# Tuning a minibinder against a type 11 methyltransferase

The starting design is a helical minibinder of 79 residues that rests its second and third helices against a largely helical patch of its target, a type 11 methyltransferase from Gammaproteobacteria. All structures and effects on binding described here are computed, not measured.

Target sequence: MSTDIYQQRASVFFEQYESVTSEQVHAFWLAELNKRDRGVALDVGAGSGRDAKFLAEKGWQVIAVEPSDNLRQLACESATISQVDSTASYHPISWYADSLPALASVKALNQRYDLVLLSAVLMHLSPIEQYQSLTNLSELLIPGGLLVMTLRHGVFTDGRVSYPVDVDALLTLSAALNLKLLLQSQLVTDQLGRNDVRWQTIVLTKD

Starting design: MSREELERAGREAVEEFRRIEREARERGNEKRAALAERFRKLVESIVSEGPSERILEQFEWLAEKFGFPVFRKLAERLR

Here is the predicted structure of the unmutated complex.
């Protein structure tokens, strides 16, 4: 998927992403997050950095990936301005220009993750790219680690291309990759009020 | 490659995936059977649009990663 639209309209997307809270978006699985020891988290398609900041504030060491240079720059600038005082438990967010399915820069870090968050990304990828992405992400998790995917169902009305996300196919592939289904939400309405958009959260754990 | 040749290559791959699925179920290998079913549907949805080099490389990746030589054979025929 081309990043041109995200590059050209970075400020619009930044404001849109920041208009809802991570607590609202991720309510379905927060209890599972809160049960776990803090470790290293990967936020893929981090956008404005809303979720990356949320995780960092909860004590996670966060690596954030966003291919759009302009959007990533806004996110970095916002995080710096928002910090008033550092605490002993705060870890600066590490930002990378990278994308699915390859994640070449992330793979070069030689790092494994306790948590991988993939929020509203898969609909940008073709079906085979979705499979390649799930495979690559499964290899980045530690045993017992969580892969959290928020899935946007619905077409874009602003010129962006979307692909269907077939959850049953993803779950079939995940089983072959030794990822167990931990949580699957029902379809929920869009918090930005878009009538034809539904959201779903899938939480997988690596054996 | 003609449209007829593309469609024939796709149908032959689909039939091979059906054979793999049946054999996997007979042996009780439900994970392999489920993968074969999903990959058959993937071929059905993609091959009619004609091959690109990207798709052919992706088929080769699927063949190696999941152990389905039918994808490599299909990629060779479509190239």
């Amino acid at each position: 998927m081309s990043t041109d639209i995200y590059q050209q309209r970075a400020s619009v997307f930044f404001e849109q992403y920041e208009s809802v809270t991570s607590e609202q978006v991720h309510a379905f699985w927060l209890a599972e997050l809160n049960k776990r020891d803090r470790g290293v988290a990967l936020d893929v398609g981090a956008g404005s950095g809303r979720d990356a900041k949320f995780l960092a504030e909860k004590g996670w060491q966060v690596i954030a990936v966003e291919p759009s240079d302009n959007l990533r720059q806004l996110a970095c600038e916002s995080a710096t301005i928002s910090q008033v005082d550092s605490t002993a438990s705060y870890h600066p967010i590490s930002w990378y220009a990278d994308s699915l399915p390859a994640l070449a820069s992330v793979k070069a870090l030689n790092q494994r993750y306790d948590l991988v968050l993939l929020s509203a990304v898969l609909m940008h990828l073709s079906p085979i790219e979705q499979y390649q992405s799930l495979t690559n992400l499964s290899e980045l998790l530690i045993p017992g680690g969580l892969l959290v995917m928020t899935l946007r169902h619905g077409v874009f009305t602003d010129g962006r291309v979307s692909y269907p996300v077939d959850v049953d196919a993803l779950l079939t592939l995940s089983a072959a990759l030794n990822l167990k289904l931990l949580l699957q939400s029902q379809l929920v309405t869009d918090q930005l009020g878009r009538n034809d958009v539904r959201w779903q959260t899938i939480v997988l754990t690596k054996d | 490659m003609s449209r007829e040749e593309l469609e024939r290559a796709g149908r032959e791959a689909v039939e091979e995936f059906r054979r793999i699925e049946r054999e996997a179920r007979e042996r009780g290998n439900e994970k392999r059977a489920a993968l074969a079913e999903r990959f058959r549907k993937l071929v059905e949805s993609i091959v009619s649009e004609g091959p690109s080099e990207r798709i052919l490389e992706q088929f080769e990746w699927l063949a190696e990663k999941f152990g389905f030589p039918v994808f490599r054979k299909l990629a060779e025929r479509l190239r």

At the centre, binder residues L42, I46, Q58 and F59 gather around target I128, while binder F39 meets target Y131 and binder W61 lies against target Q132 and T135. Binder L35 and F66 cover a hydrophobic patch around target L173. Salt bridges link binder R38, R54 and K65 to target D166, E129 and E139, respectively. This design is the current lead at the outset, and each mutant is built on the current lead and compared with it.

## The middle of helix 2

The first mutant changes L to E at position 35 and L to F at position 42, and it ranks far worse. In the lead, binder L35 touches target L173 and A176, and binder L42 touches target I128. The mutant cannot be placed reliably on the target. A charge beside a hydrophobic patch and a bulky ring at the centre are both plausible causes. Neither substitution is kept.

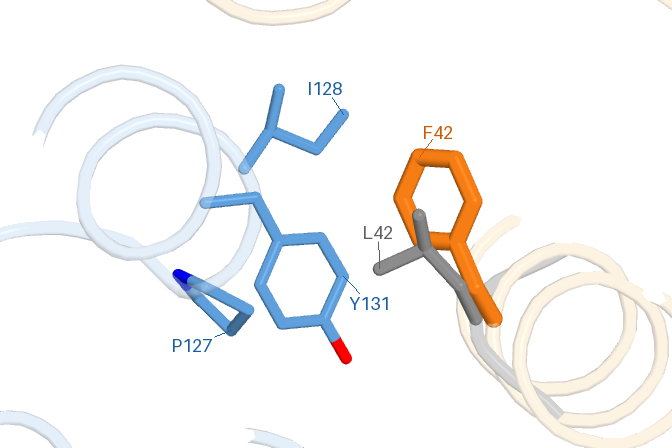
L to F at position 42, overlaid on the lead's pose, with the old side chain in gray, the new one in orange and target P127, I128 and Y131 in blue. Here and below, any dashes link polar atoms that lie close in one sampled model; a bond that most other predictions lack is treated as absent in the text.

Changing R to I at position 38 together with L to K at position 42 is predicted to be deleterious, so the lead stays. Binder I38 keeps contact with target A169 and T172 and adds Y131, but gives up D168 and the salt bridge to D166. Binder K42 still reaches target I128, perhaps through its long hydrocarbon stem, although binder I46 no longer does. Either substitution could account for the drop.

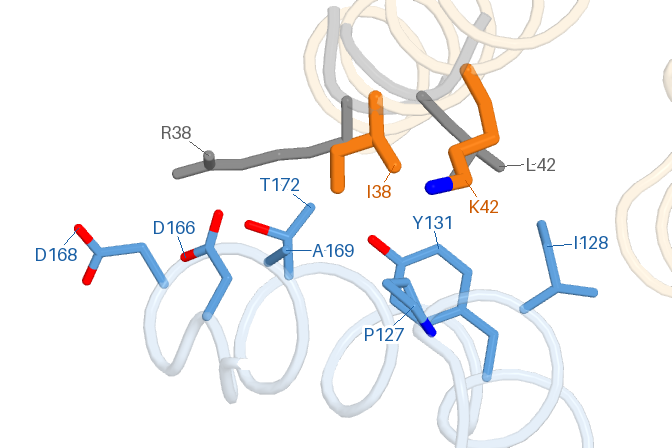
R to I at position 38 and L to K at position 42, with target residues including I128, Y131, D166 and T172.

With L to I at position 42 and F to S at position 66, the design is expected to be a far weaker binder and is set aside. No dependable binding arrangement emerges. Serine probably cannot replace the ring that lay against target L173 and L177, and isoleucine may fit less well beside target I128, but the pair does not separate these effects.

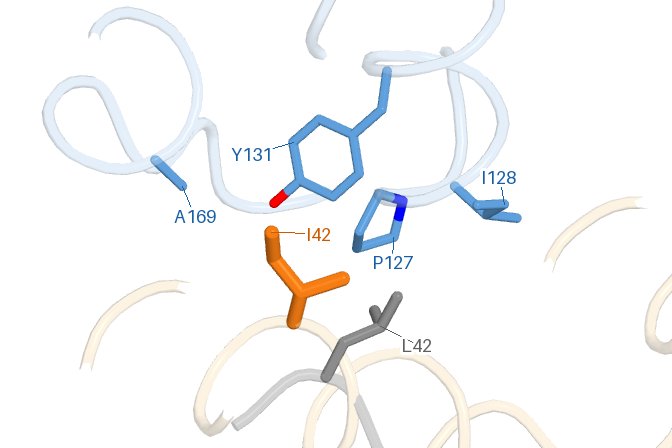
L to I at position 42, near target P127, I128, Y131 and A169.

On its own, L to V at position 42 underperforms badly in silico. Leucine rests on target I128, whereas the valine mutant has no trustworthy placement at all. Valine is hydrophobic too, but shorter and branched closer to the backbone, which suggests that reach and shape matter here. Leucine stays.

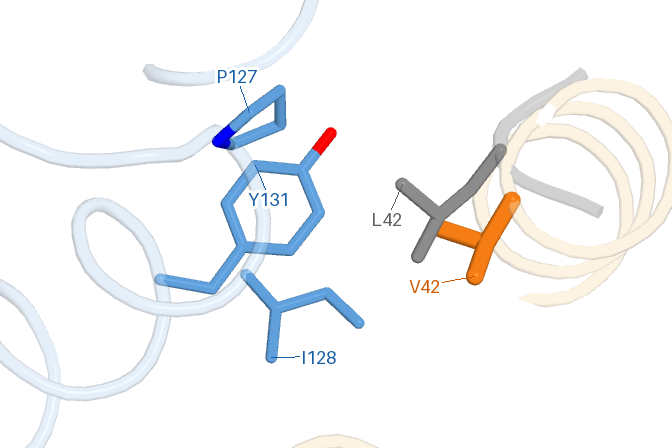
L to V at position 42, overlaid on the lead's pose beside target P127, I128 and Y131.

## Helix 1 and the start of helix 2

Substituting F to L at position 17 is predicted to be beneficial, and this mutant becomes the current lead. Neither side chain at this helix 1 position makes lasting contact with the target. Elsewhere, binder L42 gains target P127 and binder W61 gains target I128, while binder K65 loses its contact with target T135. The effect appears indirect, possibly a change in how the binder's helices settle together.

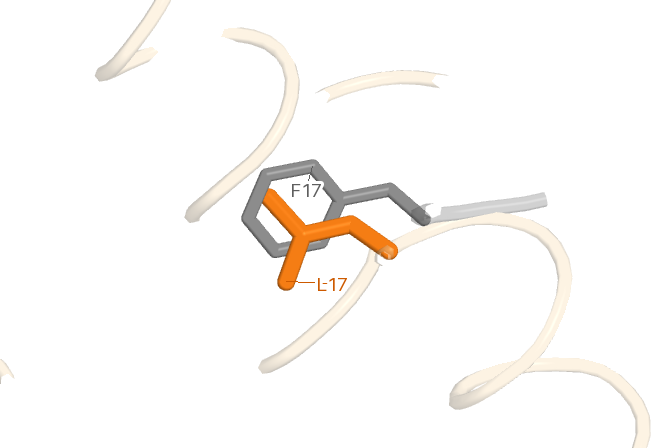
F to L at position 17, with no target residue near enough to be drawn.

The next mutant, K to L at position 31, ranks about the same as the lead and is not adopted. The lysine only grazes target A175 and N178, while leucine settles against A175. A hydrophobic side chain suits alanine, but the added contact may be too modest to register.

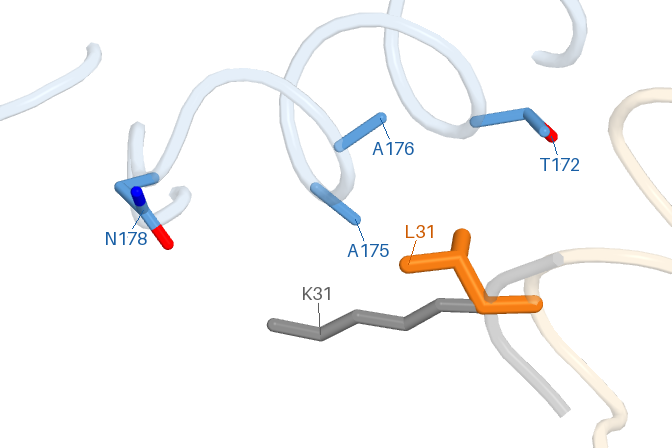
K to L at position 31, alongside target T172, A175, A176 and N178.

## Across the target's two helices

A design with Q to D at position 58 is expected to be a stronger binder and takes over as the current lead. On helix 3, the aspartate retains glutamine's contact with target I128 and adds a hydrogen bond to target Q132. Binder K65 also returns to target T135. The shorter side chain plausibly holds its carboxylate at a good distance to accept a hydrogen bond from the target's amide.

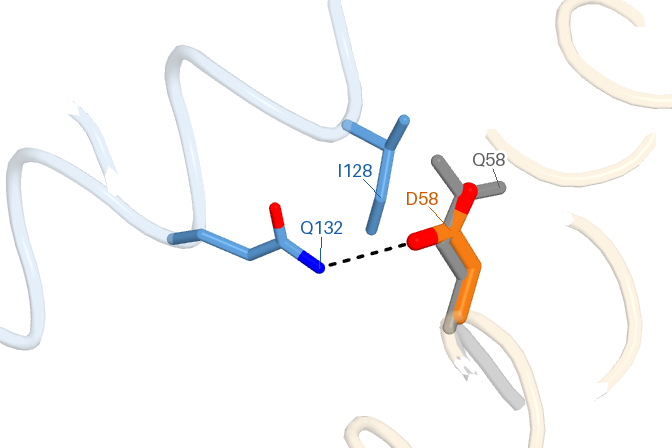
Q to D at position 58, with target I128 and Q132.

Combining R to P at position 38 with F to R at position 66 ranks far worse, and both are discarded. In the lead, binder R38 pairs with target D166 and binder F66 leans on target L173; the mutant's position is too uncertain to assign contacts. Proline may distort helix 2 as well as removing the salt bridge, while arginine would bring a charge to a hydrophobic surface.

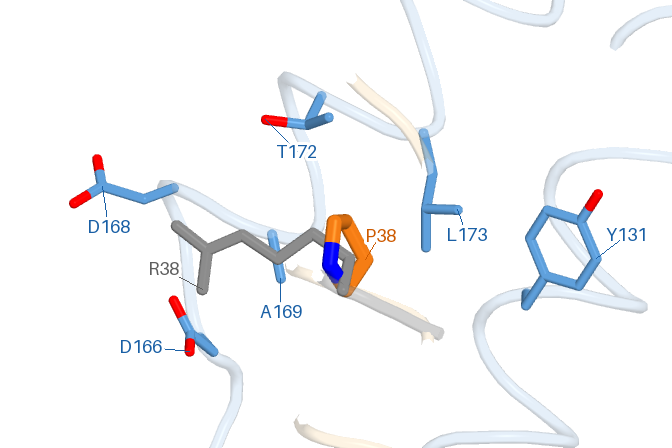
R to P at position 38, among target residues including D166, D168, A169 and T172.

Together, K to L at position 31 and I to V at position 55 outperform the lead in silico, and both are carried forward. Binder K31 at this stage touches target A175 and hydrogen-bonds to its backbone. Leucine gives up that bond but covers both A175 and A176, and binder L35 picks up target T172. Position 55 has no consistent target contact with either side chain. Since the substitution at 31 was neutral alone, V55 may help from within the binder, but the lead has changed in between, so neither can be given the credit.

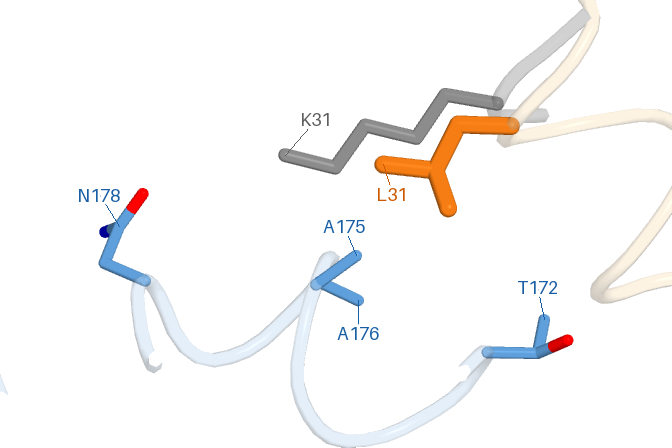
K to L at position 31, facing target T172, A175, A176 and N178.

In the loop after helix 3, F to N at position 66 is predicted to be strongly deleterious. The phenylalanine sits against target L173, and with asparagine no convincing complex is modelled. This single substitution supports what the serine and arginine double mutants could only suggest: the site seems to need a large hydrophobic group. The lead keeps F66.

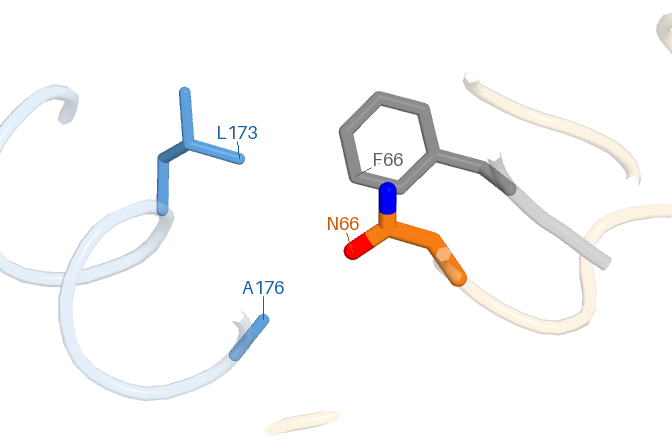
F to N at position 66, next to target L173 and A176.

## Around target P127, I128 and Y131

The mutant with L to Y at position 42 ranks far below the lead and is dropped. Binder L42 now nestles among target P127, I128 and Y131. Tyrosine keeps only I128, and binder I46 loses its own hold on that residue. The larger, rigid ring probably fits the recess poorly and holds the helix away.

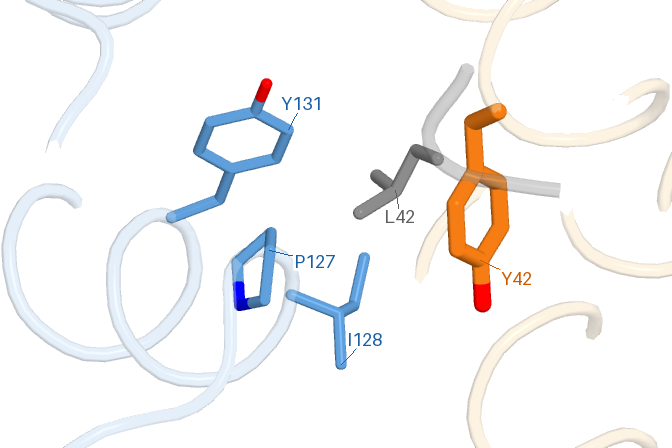
L to Y at position 42, with target P127, I128 and Y131.

One helical turn along, S to D at position 45 is predicted to be neutral. Both side chains touch target P127, and no other contacts change. The site apparently has room for a negative charge but offers it no partner, and the lead retains serine.

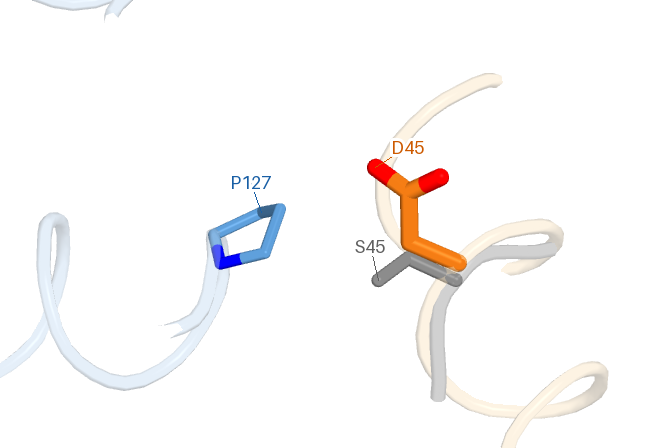
S to D at position 45, beside target P127.

Changing W to N at position 61 gives a design expected to be a much weaker binder. The tryptophan spreads across target I128, Y131, Q132 and T135, whereas asparagine merely brushes Q132. The hydrogen bond from binder D58 to target Q132 also disappears. Binder L35, L62 and F66 gain contacts with target L173, Y131 and A176, respectively, but these evidently cannot replace the broad indole ring. W61 is retained.

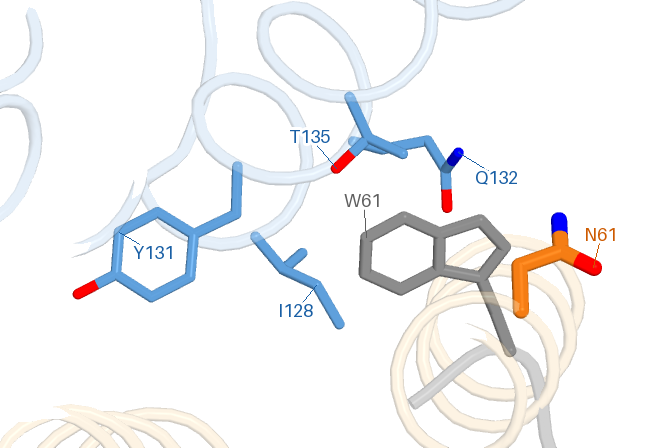
W to N at position 61, with target I128, Y131, Q132 and T135.

The substitution L to S at position 42 underperforms by a wide margin in silico and is rejected. Of leucine's contacts with target P127, I128 and Y131, only a faint touch on Y131 remains, and binder I46 again leaves target I128. A small polar side chain likely leaves this hydrophobic recess unfilled.

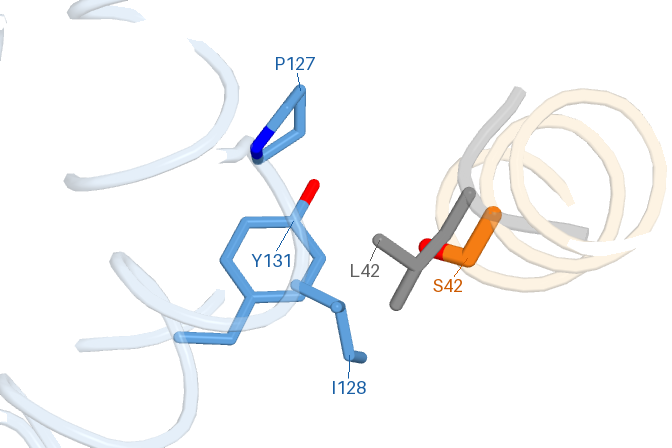
L to S at position 42, near target P127, I128 and Y131.

Pairing E to F at position 49 with L to V at position 62 ranks worse, leaving the lead unchanged. Binder E49 only skims target S126, and phenylalanine finds no stable partner there. Binder L62 reaches target I128, which valine does not. In return, binder R38 gains target Y131, and binder S45 touches target I128 and hydrogen-bonds to its backbone. Lost packing at position 62 is a reasonable explanation, though the substitution at 49 may also contribute.

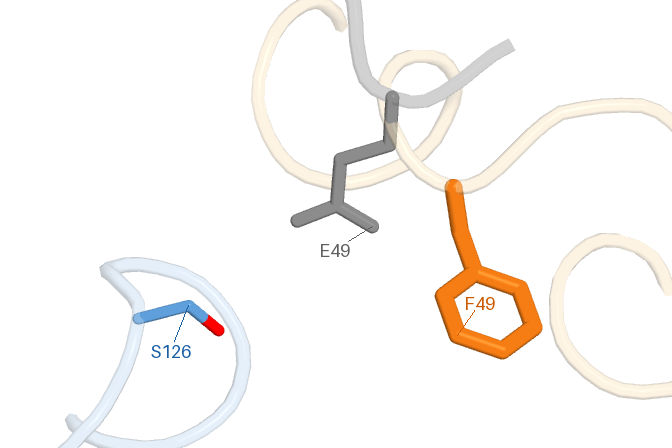
E to F at position 49, with target S126.

## The interface as a whole

The best design carries F to L at position 17, K to L at position 31, I to V at position 55 and Q to D at position 58. It ranks far better than the start, and its interface is modelled with confidence.

Final design: MSREELERAGREAVEELRRIEREARERGNELRAALAERFRKLVESIVSEGPSERVLEDFEWLAEKFGFPVFRKLAERLR

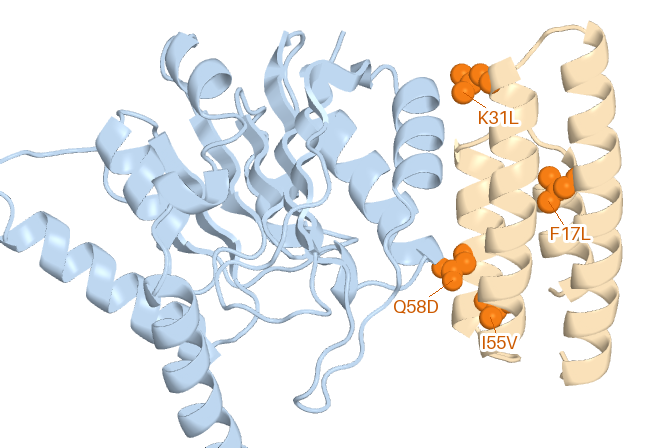
The final complex, with the target in pale blue, the binder in pale orange and the side chains that differ from the start as orange spheres.

The predictions favor a closely fitted hydrophobic centre around target P127, I128 and Y131. On the binder, this means leucine at position 42 and tryptophan at 61, with phenylalanine at 66 covering target L173 nearby. Aspartate is preferred over glutamine at binder position 58, where it hydrogen-bonds to target Q132. Binder R38, which pairs with target D166, and binder L35 and L62 also look worth keeping, although that evidence comes only from double mutants. Binder L17 is favored without steadily touching the target, and L31 and V55 are favored as a pair.

The substitutions to avoid are those that disturb the hydrophobic anchors: a shorter, polar or aromatic side chain at binder position 42, a small polar one at 61, and a polar or charged one at 66.